The target is a PadR family transcriptional regulator from Actinomycetota.

Target sequence: MNERTAQIRKGVVELAVLGLLVGGERYGSEIVDELGGQPALALTAGTVYPLLARLLKAEMISSTWRESPVGPPRKYYELTPRAATPTRRCIRPG

Starting nanobody, numbered sequentially: QVQLVESGGGLVQAGGSLRLSCAASGRTSSILYIGWFRQAQGKEREFVATIEFLIDSTYYTNSVKGRFTISRDDATNTVYLQMNSLKPEDTAIYYCAALVNLENGDLLGESSFNYWGQGTQVTVSS

Folding the sequences together gives this model.
């Protein structure tokens, strides 16, 4: 896979994760499960978690720890207000 | 490939303070989280506090919020747990633990952490 194709694929995977989070917060394995069934993306834990780390660092998403009645605290991810606004990377009609 | 050594435990009067240290060695660049757990006699080991190295975020179990502060010193590969306003129910063996797998970072349970120290006793007398 050449460098240009890898960058396009990375951008598509990023948009897919961000798009899923538009619908509400998710925990990491939930993101893997919901997107891993899409053959065109071929997402796995090995792809999703490094992406989540990059998005956290870039402040496109934030994370919150939630207490659980039956287990340890779990980390949930959600869009930041910054990520909820259109970016210059978006392709616009017209 | 990560070794952790706790220190700073001891006997202290209720209302007092202690600072625990967790010195990391080995492949320390792989560490994503350092957490503190504690185990009181006759109880299961429980999560106390963690610091996530990527964004320096911290999280505390409710019973210690406002009293305990976790911090780190990158220069010495050491994480600290400052424990103030100590209560007898804080009496426990305190363990530091390191998490090195990104996908394990979803949960703050014992199984999420890859490396463990030997523990240091904290005893708070009334």
């Amino acid at each position: 896979m050449n460098e240009r194709t890898a960058q396009i694929r990375k951008g598509v995977v990023e948009l897919a994760v961000l798009g899923l989070l538009v619908g509400g917060e998710r925990y990491g394995s939930e993101i893997v499960d919901e997107l891993g069934g899409q053959p065109a993306l071929a997402l796995t834990a090995g792809t999703v978690y490094p992406l989540l780390a990059r998005l956290l660092k870039a402040e496109m998403i934030s994370s919150t720890w939630r207490e659980s009645p039956v287990g340890p605290p779990r980390k949930y991810y959600e869009l930041t207000p910054r990520a909820a606004t259109p970016t210059r990377r978006c392709i616009r009609p017209g | 490939q990560v070794q952790l050594v706790e220190s700073g435990g001891g006997l202290v009067q209720a209302g007092g303070s202690l600072r625990l240290s967790c010195a990391a060695s080995g492949r320390t660049s792989s560490i994503l989280y350092i957490g503190w757990f504690r185990q009181a006699q006759g109880k299961e080991r429980e999560f106390v506090a963690t610091i996530e190295f990527l964004i320096d975020s911290t999280y505390y179990t409710n019973s210690v919020k406002g009293r305990f502060t976790i911090s780190r010193d990158d220069a010495t590969n050491t994480v600290y747990l400052q424990m103030n306003s100590l209560k007898p129910e804080d009496t426990a063996i305190y363990y530091c633990a390191a998490l090195v797998n990104l996908e394990n970072g979803d949960l703050l349970g014992e199984s999420s952490f890859n490396y463990w120290g030997q523990g240091t006793q904290v005893t708070v007398s009334s």

All structures and binding effects here are computed rather than measured.

Combining E103K, G105P, L107W and L108V in CDR3 is predicted to render the binder far less potent at binding the target. Beforehand, Glu103 rests on target Tyr49, while Leu107 and Leu108 cover target Trp65 and Pro72 to Arg74. The mutant has no reliable pose, so contacts cannot identify the cause.

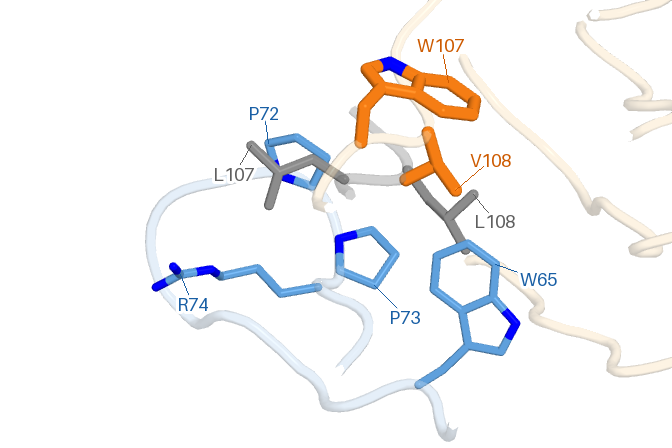
L107W and L108V, old side chains gray and new ones orange, beside target Trp65, Pro72, Pro73 and Arg74 in blue. Each close-up shows one of several predicted models, with close polar atoms joined by dashes; the description keeps to bonds found in a majority of the models.

The predicted effect of D106F with L107E is that binding gets weaker. Asp106 hydrogen-bonds to target Tyr49 and the backbone of Gly28, Ser29 and Lys75. Phe106 trades these bonds for packing on target Gly28, Tyr49 and Leu52. Glu107 gains a salt bridge to target Arg74, but the binder shifts and loses contacts elsewhere, which may outweigh it.

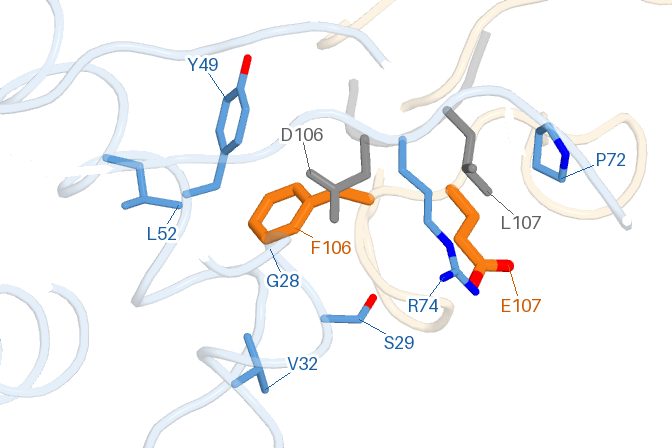
D106F and L107E near target Gly28, Tyr49, Leu52 and Arg74.

As modelled, the set F53L, L102S, L107D and S111E probably impairs binding severely. Phe53 and Ser111 have no lasting target contacts, whereas Leu102 lies against target Tyr49 and Pro50, and Leu107 against Pro72 and Arg74. Short polar replacements may sacrifice that packing, though no dependable pose emerges.

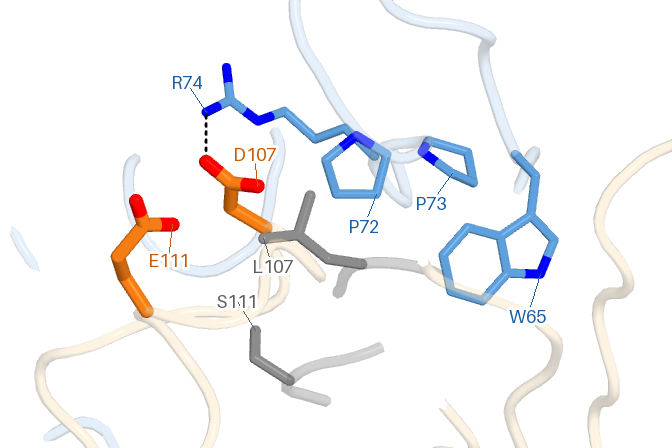
L107D and S111E with target Trp65, Pro72, Pro73 and Arg74.

Y33L with L107E is expected to render the binder more potent. In CDR1, Leu33 gives up the tyrosine's hydrogen bond to target Lys75 and only grazes Trp65, which the binder's Glu52 now engages. Glu107 preserves the packing on target Pro72 and Arg74 and adds a salt bridge to the arginine. Charge pairing plausibly helps, although neither replacement is isolated. Both enter the working design.

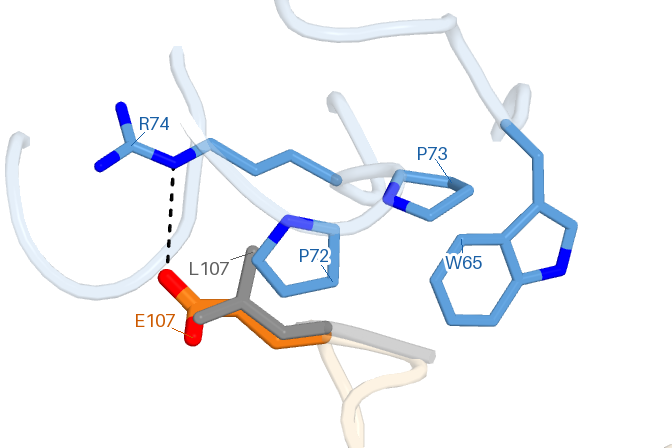
L107E beside target Pro72 and Arg74.

The likely effect of L33F, E52D, L54M and Y59N is that predicted binding gets much weaker. In CDR2, Glu52 pairs with target Lys75, Leu54 meets target Ala53 and Leu56, and Tyr59 spans target Trp65, Glu67 and Pro73. The shorter Asp52 and Asn59 may fail to reach their partners, but the mutant cannot be placed reliably.

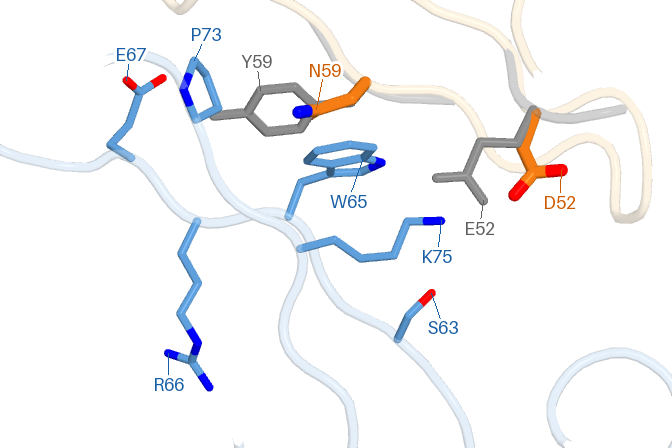
Y59N and E52D, overlaid on the earlier pose, with target Trp65, Glu67, Pro73 and Lys75.

Y59Q with E107G is predicted to impair binding greatly. The pair removes both the ring lying on target Trp65 and Pro73 and the charge facing target Arg74. Either loss could matter, and the resulting pose is uncertain.

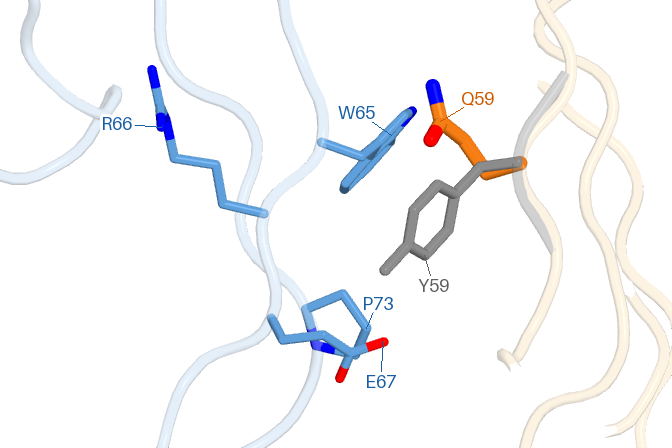
Y59Q, overlaid on the earlier pose, near target Trp65, Glu67 and Pro73.

Together, L102A, G105A, D106F and G109A are predicted to render the binder far more potent. Phe106 surrenders the aspartate's side-chain hydrogen bonds but settles among target Tyr27, Gly28, Ser29, Val32, Tyr49, Leu52 and Tyr77, keeping its backbone bond to Lys75. Ala102 stays on target Tyr49 and exchanges Pro50 for Ala45. Where the glycines made only glancing contact, Ala105 meets target Tyr49 and Ala109 target Pro72.

Burying a ring in this largely nonpolar pocket looks favorable. Since D106F also appears in an earlier, poorer mutant, it may need these surroundings, perhaps a smaller residue at 102 or a stiffer loop. All four replacements join the working design.

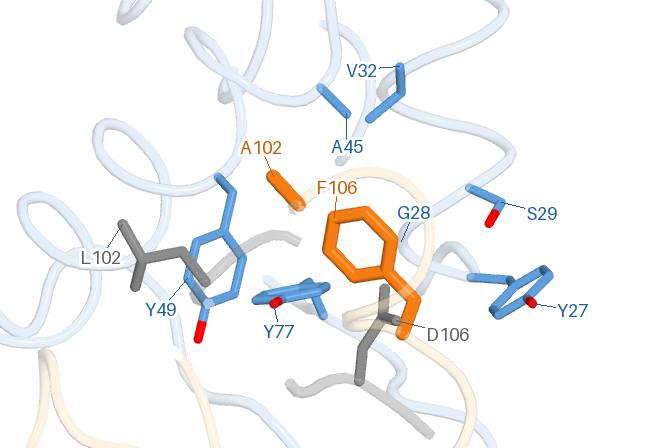
D106F and L102A among target Tyr27, Val32, Ala45, Tyr49 and Tyr77.

The expected effect of L32V with Y59M is that binding gets weaker. Val32 still touches target Tyr49, and Met59 still covers target Trp65 and Pro73. Methionine, however, merely rests against target Glu67, so losing the tyrosine's hydrogen bond there may be the cost.

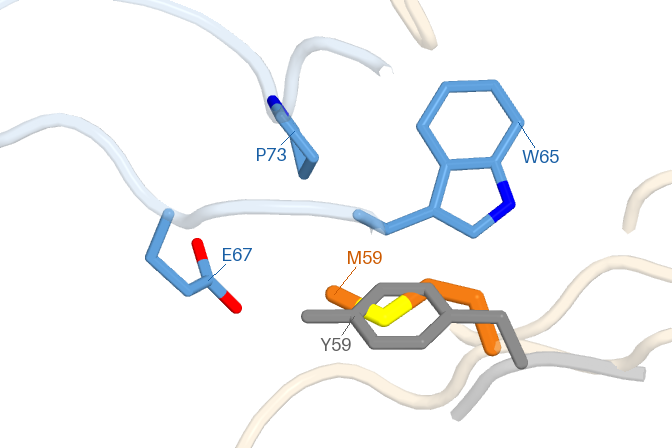
Y59M beside target Trp65, Glu67 and Pro73.

As computed, the combination L32Y, E103A, F106D and E107N probably impairs binding sharply. Asp106 recovers hydrogen bonds to target Gly28, Ser29 and Tyr49 but vacates much of the pocket. Asn107 loses the salt bridge to target Arg74, Tyr32 leaves target Tyr49, and position 103 remains peripheral. The restored bonds apparently cannot compensate.

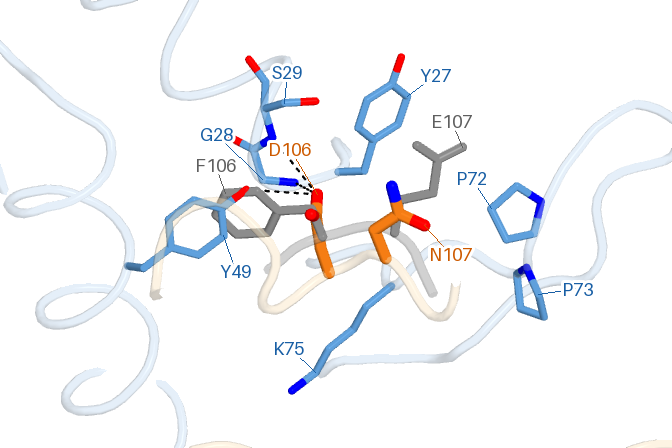
F106D and E107N with target Gly28, Ser29, Tyr49 and Pro72.

A102N with E107Q is expected to render the binder much less potent. Asn102 gains a hydrogen bond to the backbone of target Gly46, but Phe106 loses touch with target Tyr27. Gln107 stays on target Pro72 without bridging to Arg74. Glutamine resembles glutamate in size, so charge may be what matters, though Asn102 could share the blame.

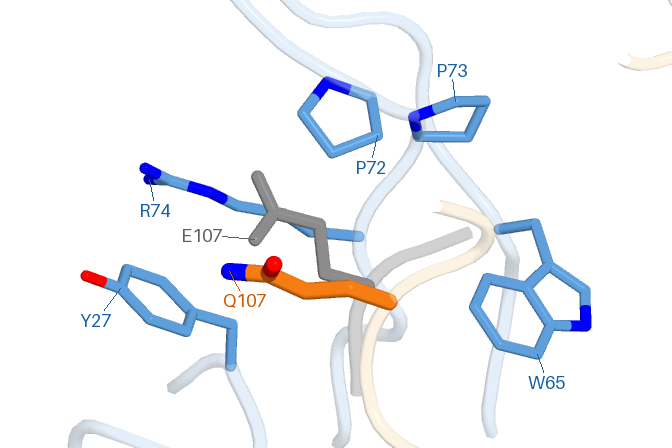
E107Q near target Pro72 and Arg74.

The likely effect of E52F with L108N is that modelled binding gets far weaker. Phenylalanine cannot reproduce Glu52's bonds to target Tyr49 and Lys75, and asparagine seems a poor substitute for Leu108 against nonpolar target Trp65 and Pro73. No trustworthy pose is available to check either idea.

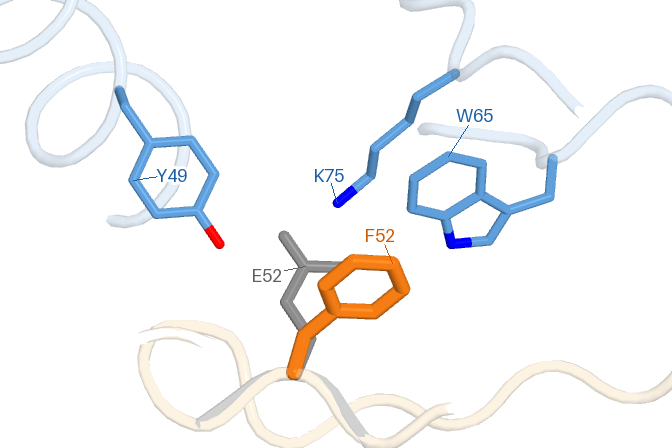
E52F, overlaid on the earlier pose, with target Tyr49, Trp65 and Lys75.

L33V with E52S is expected to impair binding heavily. The side chain touching target Trp65 shrinks, and the acid paired with target Lys75 disappears. The mutant's placement is unresolved, but the result again suggests a role for Glu52.

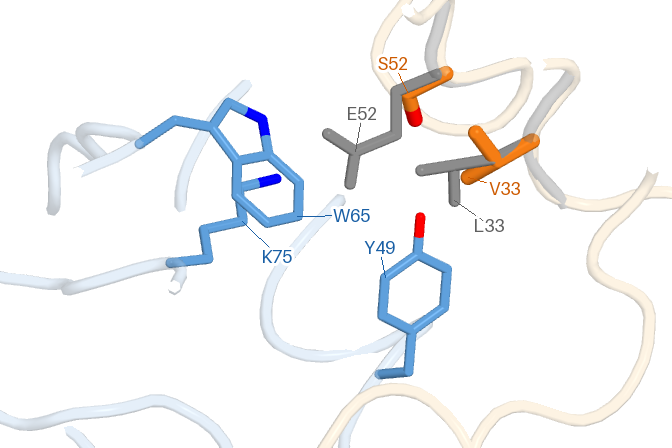
E52S and L33V, overlaid on the earlier pose, near target Tyr49, Trp65 and Lys75.

Jointly, I55V, Y59R, E107A and L108I are predicted to render the binder far less potent. Arg59 forms a salt bridge with target Glu67, but Ala107 forfeits the one with target Arg74. Val55 no longer reaches target Lys57, and Ile108 keeps its backbone bond to target Pro73 without the packing. These losses seem to dominate.

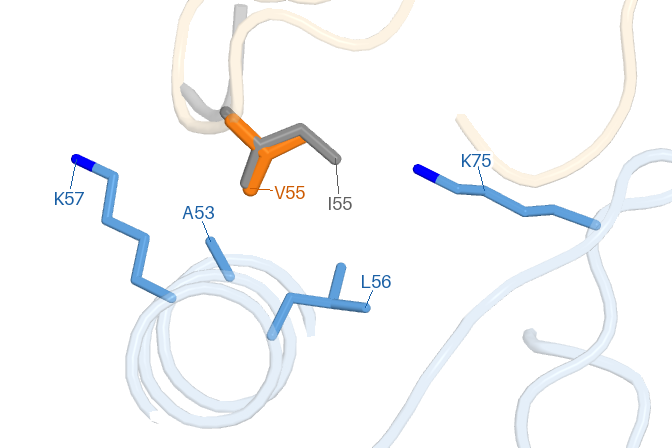
I55V beside target Ala53, Leu56 and Lys57.

The likely effect of E52Y, Y59F, F106Y and L108T is that computed binding gets much weaker. The groups that bond to the side chains of target Lys75 and Glu67 vanish, the pocket-filling ring acquires a hydroxyl, and a smaller residue replaces the leucine on target Trp65. Without a credible pose, their contributions remain unclear.

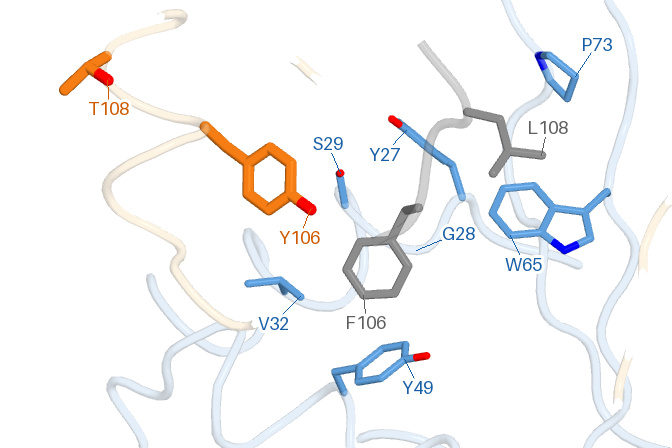
F106Y and L108T, overlaid on the earlier pose, with target Val32, Tyr49, Trp65 and Pro73.

The set L33Y, F106W, L108K and A109G is predicted to impair binding severely. Tryptophan may overfill the pocket that holds Phe106, and lysine brings charge where Leu108 covers target Trp65 and Pro73. The other two replacements restore starting residues. The mutant finds no convincing pose, so these explanations are tentative.

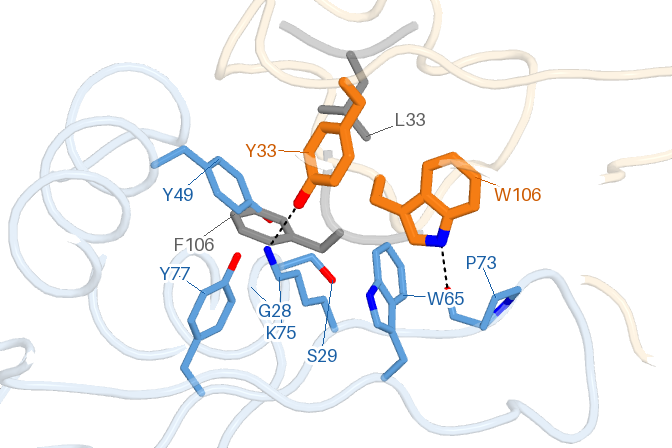
F106W and L33Y near target Tyr49, Trp65, Lys75 and Tyr77.

Combining L32D, A102P, E107F and A109G is expected to render the binder much less potent. Phe107 lies against target Arg74 but cannot pair with its charge, and Gly109 only brushes target Pro72. Asp32 and Pro102 stay on target Tyr49, yet that tyrosine loses its hydrogen bond to the binder's Glu52 and its packing with Leu54, suggesting that the disturbance spreads to CDR2.

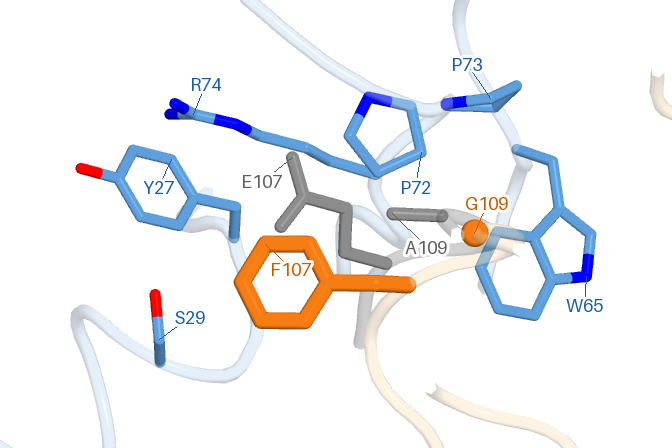
E107F and A109G beside target Ser29, Pro72 and Arg74.

The likely effect of L32E, E52S, L54K and I55P is that predicted binding gets far weaker. The original residues hold target Lys75 and the target helix from Tyr49 to Lys57. None of their replacements keeps a steady contact, the binder shifts, and Ala102 and Ala105 also leave target Tyr49. That grip on the helix appears to help orient the nanobody.

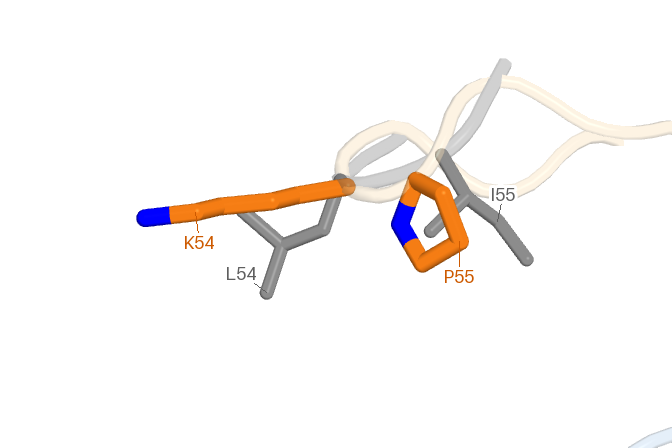
L54K and I55P, with the old binder overlaid on the new pose and no target residue near enough to draw.

The best design overall carries Y33L, L102A, G105A, D106F, L107E and G109A. Its interface is modelled with confidence, and it is predicted to bind far better than the start.

Final sequence: QVQLVESGGGLVQAGGSLRLSCAASGRTSSILLIGWFRQAQGKEREFVATIEFLIDSTYYTNSVKGRFTISRDDATNTVYLQMNSLKPEDTAIYYCAALVNAENAFELAESSFNYWGQGTQVTVSS

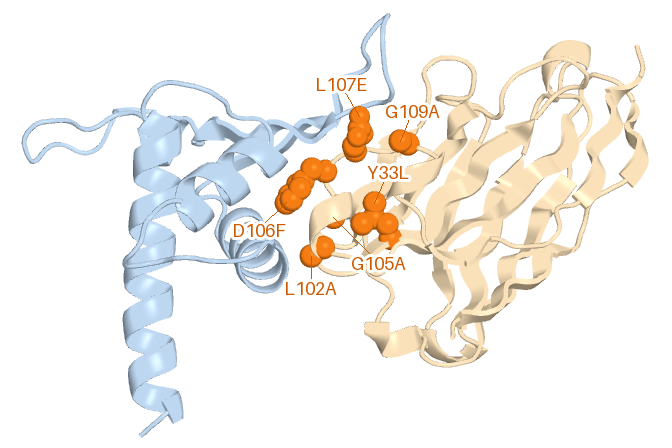
The whole final complex, with the target pale blue, the binder pale orange and side chains that differ from the start as orange spheres.

The predictions favor a binder with phenylalanine at 106, in the pocket lined by target Tyr27, Val32, Tyr49, Leu52 and Tyr77, accompanied by alanines at 102, 105 and 109. They also favor glutamates at 52 and 107, opposite target Lys75 and Arg74, and a tyrosine at 59 that both covers target Trp65 and hydrogen-bonds to Glu67. Aliphatic binder residues complete the surface: Leu32, Leu54 and Ile55 along the target helix, and Leu33 and Leu108 on target Trp65.

The changes to avoid are removing either glutamate's charge, exchanging the ring at 59 or 106, and putting polar residues at the aliphatic positions. Every mutant combines several replacements, so each single-position preference remains an inference.